Student: How does an antibody grip a surface crowded with carboxylates, with only a few hydrophobic side chains and an arginine among them? That is the problem at this site on an acyl carrier protein from Eubacteriales.

The target sequence is: MFMFDKVKQLLVEELQIDESEITLDAELSRDLGINSIDLADLILRCEEQFNIEIPEDDANEFITVGDVVNYLESL

The starting antibody Fv is: VH: QVQLVQSGAEVKKPGASVKVSCKASGYSIDYYIIHWVRQAPGQGLEWMGRIDGYDGDAKYAPRLQDRVTMTRDTSTSTVYMELSSLRSEDTAVYYCAREESISFDYWGQGTTVTVSS VL: DVVMTQSPLSLPVTLGQPASISCKSSQSLQDSNRPSSLNWFQQRPGQSPRRLIYWISKRDSGVPDRFSGSGSGTDFTLKISRVEAEDVGVYYCMQSNEFPPTFGQGTRLEIK

Backbone model:
Amino acid sequence: MFMFDKVKQLLVEELQIDESEITLDAELSRDLGINSIDLADLILRCEEQFNIEIPEDDANEFITVGDVVNYLESL
Amino acid sequence: QVQLVQSGAEVKKPGASVKVSCKASGYSIDYYIIHWVRQAPGQGLEWMGRIDGYDGDAKYAPRLQDRVTMTRDTSTSTVYMELSSLRSEDTAVYYCAREESISFDYWGQGTTVTVSS
Amino acid sequence: DVVMTQSPLSLPVTLGQPASISCKSSQSLQDSNRPSSLNWFQQRPGQSPRRLIYWISKRDSGVPDRFSGSGSGTDFTLKISRVEAEDVGVYYCMQSNEFPPTFGQGTRLEIK
Repeated sequence: MFMFDKVKQLLVEELQIDESEITLDAELSRDLGINSIDLADLILRCEEQFNIEIPEDDANEFITVGDVVNYLESL
Repeated sequence: QVQLVQSGAEVKKPGASVKVSCKASGYSIDYYIIHWVRQAPGQGLEWMGRIDGYDGDAKYAPRLQDRVTMTRDTSTSTVYMELSSLRSEDTAVYYCAREESISFDYWGQGTTVTVSS
Repeated sequence: DVVMTQSPLSLPVTLGQPASISCKSSQSLQDSNRPSSLNWFQQRPGQSPRRLIYWISKRDSGVPDRFSGSGSGTDFTLKISRVEAEDVGVYYCMQSNEFPPTFGQGTRLEIK
């Protein structure tokens, strides 16, 4: 399963984002409606699912779905 | 290291089409968006469109959308831009660029397309 | 489309002196939910563009700290604290805040 598909599944299941809106260039806040509380929750779910730690400085750079995917794929 | 290597220079007549390739190495194109930007001689930069490397979805500049098509081939890590019904004003250097942080972090070397009768 | 207007279009500078390039957008790039996506690129003679600055002020990897970006709303600035010979080229701002991305006209920096 590609990392994009894993991140998409997280967004759908944890934040109830419409699957059809989830693309690499979709912005977490402006396009998907993810607020700062949702983003923090998404980061925690990523850490749990992938068994990693995501420093706050790195997480602050997540603007698009692609940013999250690229970060997780680089680990 | 990330590299975008484009196909060679082309000379075309008005009304023809051109297809420029952009081969990516050092990363997986499945996880990135590739943009195309052109620059007419002595002029500035003009955004043409972009393609999603994961699903091949493309969006184009409204001025060009009737004439431009972008595709990708993940098996060869290559993105293509095809511009049809060429005119003299399409003479330009064509660049591919990788999207990162809603910006362009790596650019190809450019492909010169000359349209002359 | 958001129109990006650069000034000056031609910028002759003495080596070692500061340089400043202005970029103005036709609409505010400010957003309460995320930072403004405003970028600066350098194009040296005969070369592809190179990213210098993104997110208004964030310097790309390998870009010297004499380059800095600032601004908000509609007004943005690229500064070079001490111009060096290798800084010759054309500088473009680009907004990627609203679709489609749009560039300024470019500012040609030259050593006089």

Tutor: Burying a charge costs energy unless a partner makes up for the water it loses, so we need to follow polar contacts as well as packing. Every structure and outcome we discuss is a computed prediction, with no binding measurements behind it. HC and LC mark the binder's heavy and light chains, each numbered sequentially rather than by an antibody scheme. Each mutant is compared with the parent, meaning the best design so far.

Student: Does HC Y54H + LC W55I help or hurt?

Tutor: It is predicted to hurt badly. In the parent, HC Tyr54 rests against target Phe2, Phe4 and Leu24 and hydrogen bonds to target Asp5, while LC Trp55 covers target Ile63. Smaller side chains may cover these patches poorly, but the mutant has no reliable pose in which to check that.

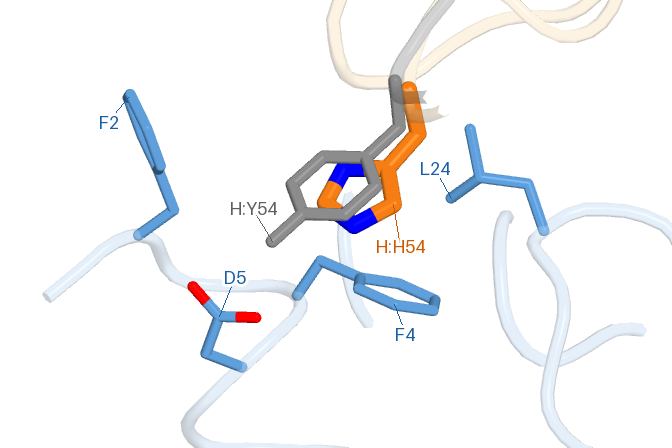
HC Y54H is overlaid on the parent's pose, with the old side chain gray, the new one orange, and target Phe2, Phe4, Asp5 and Leu24 blue. These views use one predicted model apiece and draw its polar contacts as dashes; the description keeps to bonds found in a majority of the models.

Student: How does HC R50K + HC Y54M fare against the parent?

Tutor: It fares far worse in the prediction. HC Arg50 forms a salt bridge with target Asp25, and lysine keeps the charge but lacks arginine's broad hydrogen-bonding tip. Methionine at HC 54 offers neither ring nor hydroxyl. Either loss could matter, and the new contacts are uncertain.

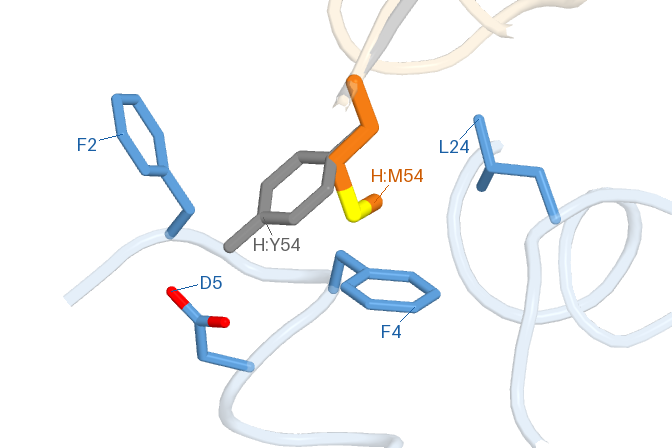
HC Y54M is laid onto the parent's pose beside target Phe2, Phe4, Asp5 and Leu24.

Student: Is HC Y31M + HC D52M + LC K58H likely to harm binding?

Tutor: Yes, severe harm is expected. HC Tyr31 lies across target Phe2, Met3, Val69 and Glu73, hydrogen bonding to the last. HC Asp52 meets target Leu24, and LC Lys58 pairs with target Glu61. The mutant cannot be placed with confidence, though a mostly neutral histidine would presumably weaken that charge pair.

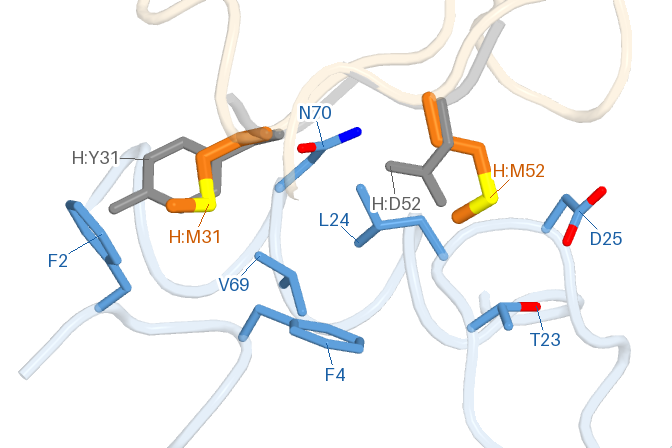
HC Y31M + HC D52M is shown with target Phe2, Phe4, Leu24, Asp25, Val69 and Asn70.

Student: Would ordering HC Y31D + HC E99A + HC I102P give me a better binder?

Tutor: No, the prediction is a much worse one. HC Glu99 only grazes target Asp25, but HC Ile102 sits against target Glu27, Ile63 and Thr64. Proline may distort that loop, and aspartate at HC 31 would bring negative charge toward target Glu73. Without a dependable pose, these remain guesses.

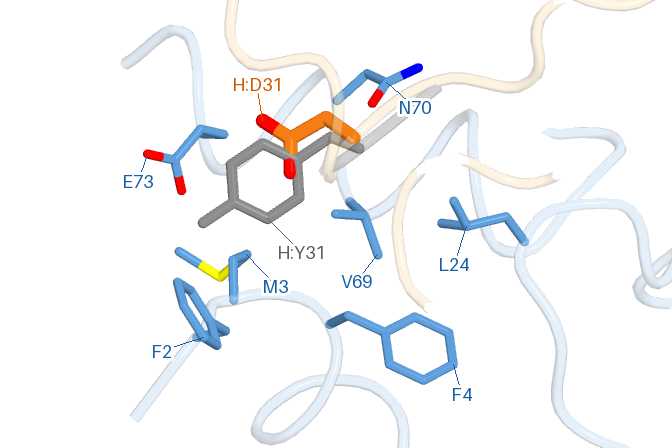
HC Y31D is overlaid on the parent's pose near target Phe2, Met3, Val69, Asn70 and Glu73.

Student: Does HC Y54V + LC N33S + LC W55S help or hurt?

Tutor: It hurts greatly, as modelled. LC Asn33 scarcely reaches target Ser29, so I suspect the loss of the aromatic rings more. Valine and serine are probably too short to stand in for them, although no trustworthy complex emerges.

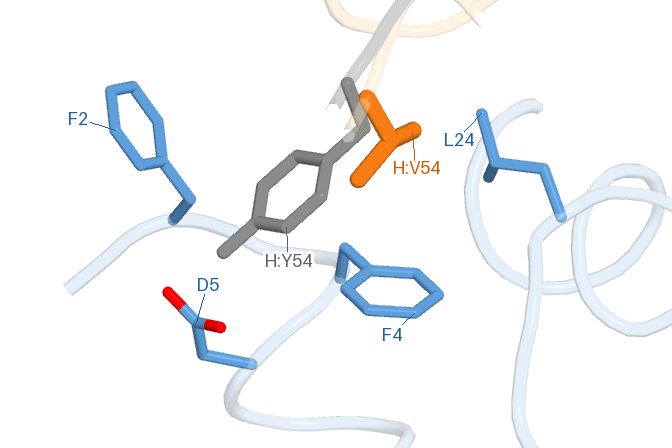
HC Y54V is superimposed on the parent's pose with target Phe2, Phe4, Asp5 and Leu24.

Student: How does HC Y54V + LC W55V + LC N97Y compare?

Tutor: It is predicted to fare far worse. The same rings disappear, and the binding geometry is again unresolved. LC Asn97 hydrogen bonds to target Arg30 through its own backbone, which tyrosine could do in principle, so that replacement's share is unclear.

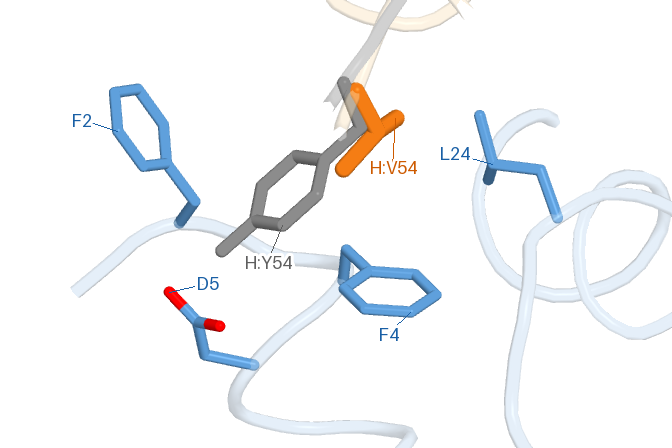
This mutant's HC Y54V is set on the parent's pose beside target Phe2, Phe4, Asp5 and Leu24.

Student: Is HC D30M + HC Y31M + HC D52M likely to be harmful?

Tutor: Yes, it is computed to be very harmful. HC Asp30 only brushes target Phe2 and Leu24. Methionines might seem suited to such greasy neighbours, yet no convincing pose results. Perhaps flexible chains cannot replace the flat face and hydroxyl of HC Tyr31.

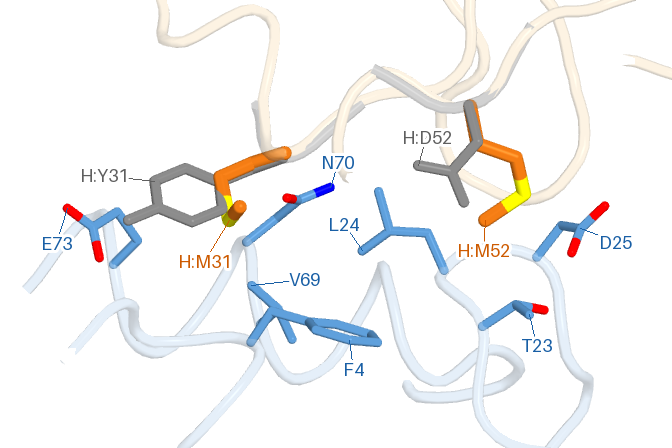
HC Y31M + HC D52M is laid onto the parent's pose near target Phe4, Leu24, Asp25, Val69, Asn70 and Glu73.

Student: Would LC D31E + LC E98Q give me a better binder?

Tutor: No, a worse one is predicted, though the drop is less steep than the earlier ones. LC Asp31 and LC Glu98 form salt bridges with target Arg30. Lengthening one acid and neutralizing the other may spoil that arrangement, but the mutant's placement is too doubtful to tell.

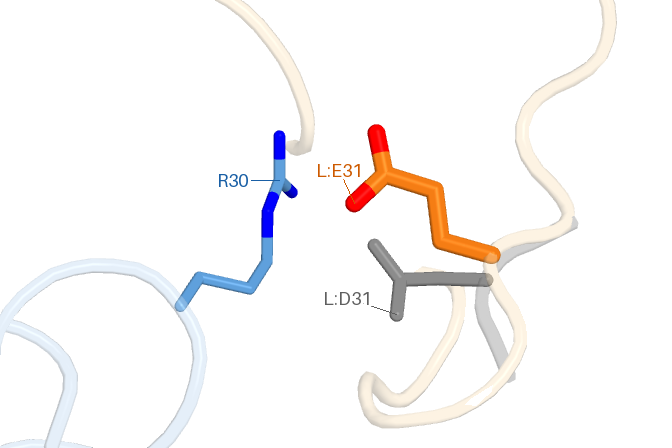
LC D31E is overlaid on the parent's pose next to target Arg30.

Student: Does HC Y54K + LC R34K help or hurt?

Tutor: It hurts predicted binding sharply, so the starting design remains the parent. LC Arg34 pairs with target Glu27 while lying against the similarly charged target Arg30. Lysine may not reproduce that geometry, and at HC 54 it would put a charge beside hydrophobic residues. The new contacts cannot be read reliably.

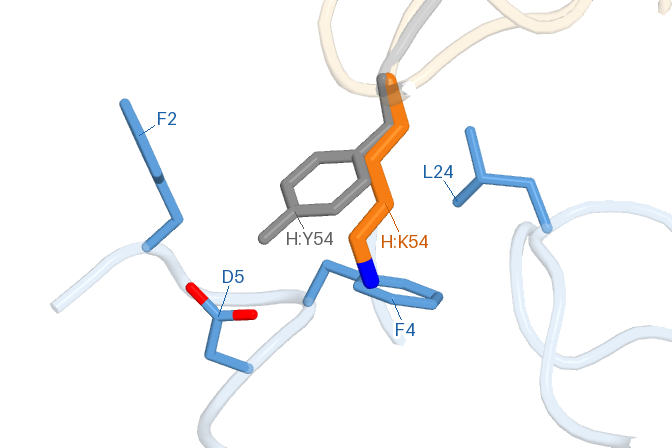
HC Y54K is placed on the parent's pose among target Phe2, Phe4, Asp5 and Leu24.

Student: How does HC S28T + HC D52N + HC I102L fare?

Tutor: It fares better in the prediction and becomes the parent. HC 28 makes no lasting contact before or after. HC Asn52 touches target Leu24 more lightly than aspartate does, and HC Leu102 keeps target Ile63 and Thr64 but eases off Glu27. Elsewhere, HC Tyr31 trades its hydrogen bond to target Glu73 for one from its backbone to target Asn70. LC Tyr54 gains a hydrogen bond to target Glu61, and HC Ile33 leaves target Leu24. Removing a negative charge near an acidic surface may help, but no single replacement can take the credit.

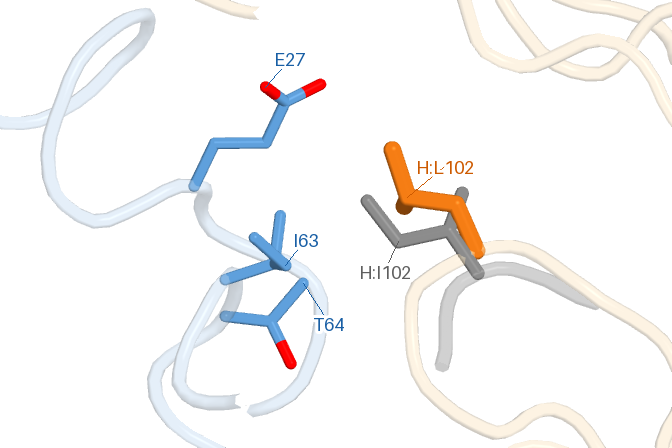
HC I102L is shown with target Glu27, Ile63 and Thr64.

Student: Is HC E100K + LC I56V likely to harm this new parent?

Tutor: No, a large benefit is predicted, and both replacements are carried forward. HC Glu100 skims target Asp67, while the lysine skims Asp67 and Asn70. LC 56 has no persistent contact either way. HC Tyr31 also settles against target Asn70, and LC Arg34 against target Ile63. The charge reversal plausibly turns repulsion into attraction, though no salt bridge appears and the valine's contribution cannot be separated.

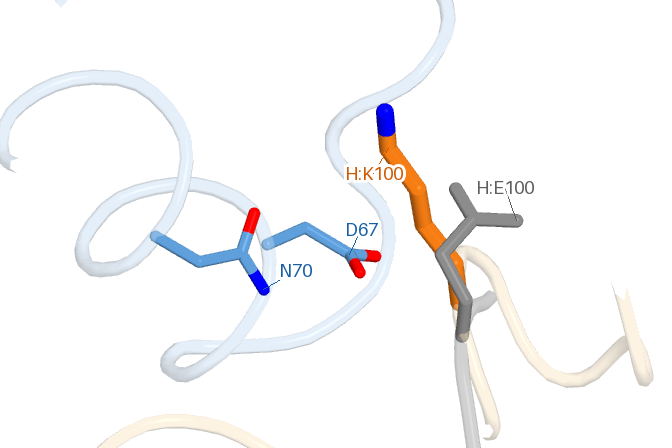
HC E100K is shown beside target Asp67 and Asn70.

Student: Would ordering HC N52W + LC N97V improve on what I have now?

Tutor: No, expect a far worse binder. HC Asn52 rests on target Leu24 in this parent, and so does tryptophan. LC Val97 keeps the backbone hydrogen bond to target Arg30, so the local contacts explain little. However, LC Asp31 loses its salt bridge to target Arg30 and LC Arg34 leaves target Ile63, which suggests an indirect disturbance.

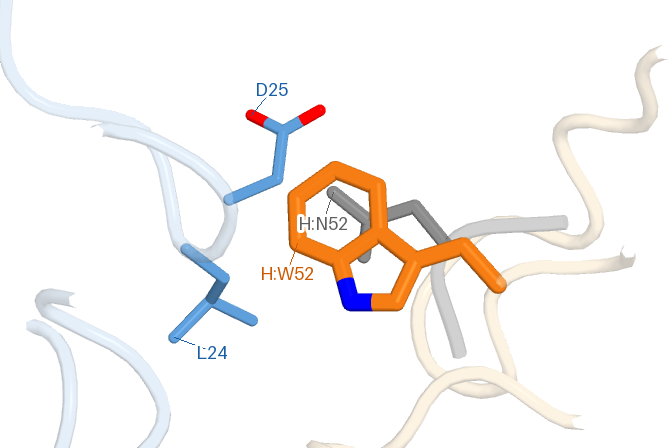
HC N52W is shown with target Leu24 and Asp25.

Student: Does LC R34M + LC E98Y help or hurt?

Tutor: It hurts a great deal in the prediction. The salt bridges from these positions to target Glu27 and Arg30 vanish, and the pose shifts. LC Met34 makes only glancing contact with target Glu27, Arg30 and Ile63, and LC Tyr98 finds no steady partner. Any relief of repulsion between the arginines seems outweighed by the lost charge pairing.

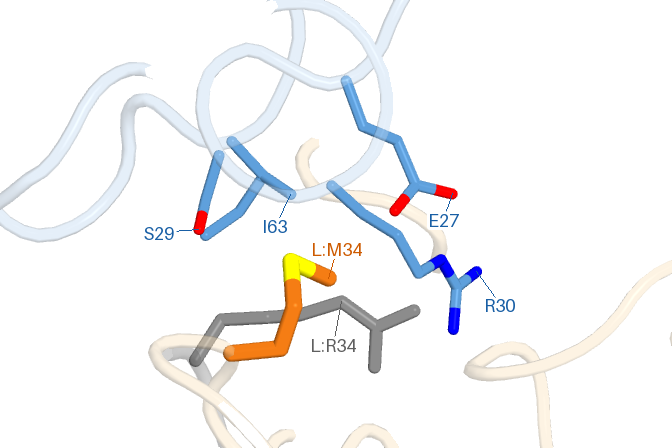
LC R34M is shown near target Glu27, Ser29, Arg30 and Ile63.

Student: How does HC S101Y + LC R34Y fare against the parent?

Tutor: Far worse, as computed. HC Ser101 hydrogen bonds to the backbone of target Glu61 and, through its own backbone, to target Asp67. Tyrosine keeps the Asp67 bond, bonds to Glu61 itself and leans on both. LC Tyr34 meets target Ser29 and Ile63 but loses the Glu27 salt bridge. Packing also lapses between HC Tyr31 and target Asn70, and between LC Tyr54 and target Glu61. The new aromatic contacts apparently fail to repay these losses.

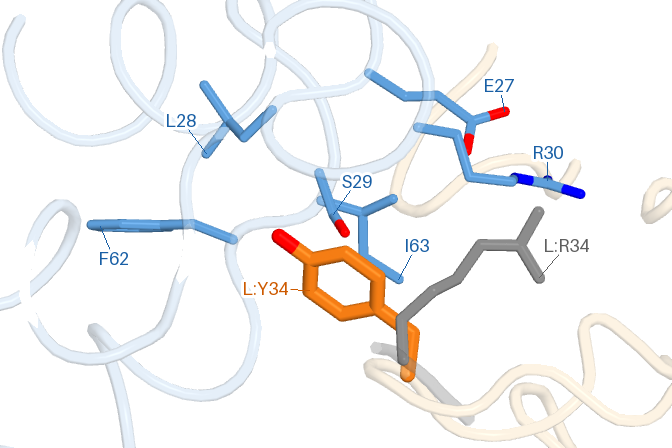
LC R34Y is shown among target Glu27, Ser29, Arg30 and Ile63.

Student: Is HC Y31R + HC R50S + LC Y54F likely to be harmful?

Tutor: Yes, predicted binding suffers heavily. HC Arg31 holds none of the tyrosine's contacts, and HC Ser50 gives up the salt bridge to target Asp25. LC Phe54, a framework residue, lacks the hydroxyl for bonding to target Glu61 and lies against target Glu56 instead. The whole pose is different, probably because several anchors go at once.

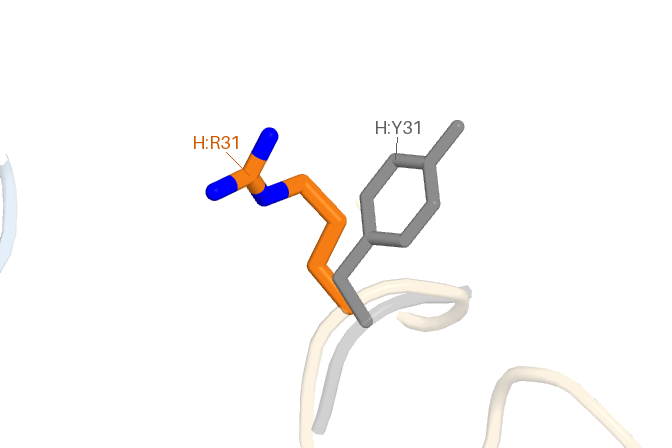
HC Y31R is shown with the parent laid onto the new pose, where no target residue is near enough to draw.

Student: Which design is best overall?

Tutor: The one carrying HC S28T + HC D52N + HC E100K + HC I102L + LC I56V. It is predicted to be far better than the start, and its interface is modelled with confidence.

Its sequence is: VH: QVQLVQSGAEVKKPGASVKVSCKASGYTIDYYIIHWVRQAPGQGLEWMGRINGYDGDAKYAPRLQDRVTMTRDTSTSTVYMELSSLRSEDTAVYYCAREKSLSFDYWGQGTTVTVSS VL: DVVMTQSPLSLPVTLGQPASISCKSSQSLQDSNRPSSLNWFQQRPGQSPRRLIYWVSKRDSGVPDRFSGSGSGTDFTLKISRVEAEDVGVYYCMQSNEFPPTFGQGTRLEIK

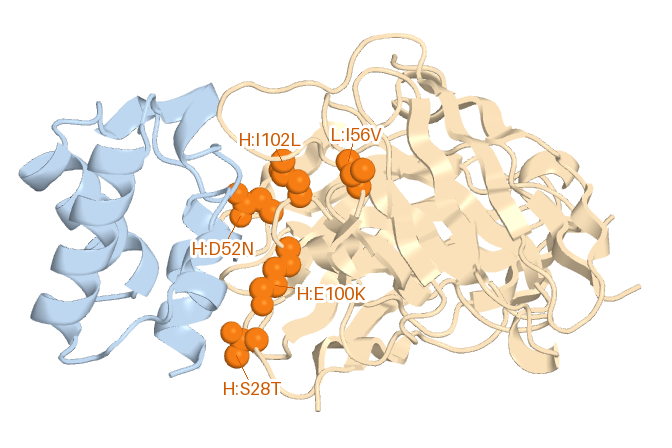
The whole final complex shows the target in pale blue, the binder in pale orange, and the side chains that differ from the start as orange spheres.

Student: What does this target want from a binder?

Tutor: The predictions favor aromatic and aliphatic cover for its hydrophobic patches. HC Tyr31 spans target Met3, Phe4, Val69, Asn70 and Glu73, HC Tyr54 meets target Phe4, and LC Trp55 and HC Leu102 share target Ile63.

Around these, they favor matched charges: HC Arg50 for target Asp25, LC Arg34 for target Glu27, LC Lys58 for target Glu61, and LC Asp31 and LC Glu98 for target Arg30. HC Ser101 and LC Tyr54 add hydrogen bonds at target Glu61. The best design also has a neutral amide at HC 52 and a lysine at HC 100 where the start has acids.

Since every mutant combines replacements, these preferences are inferences. They argue against shrinking the interface aromatics, trading salt bridges for hydrophobic bulk, or putting a large nonpolar residue at HC 52. What the predictions favor is keeping the rings and paired charges while removing unpaired acids at HC 52 and HC 100.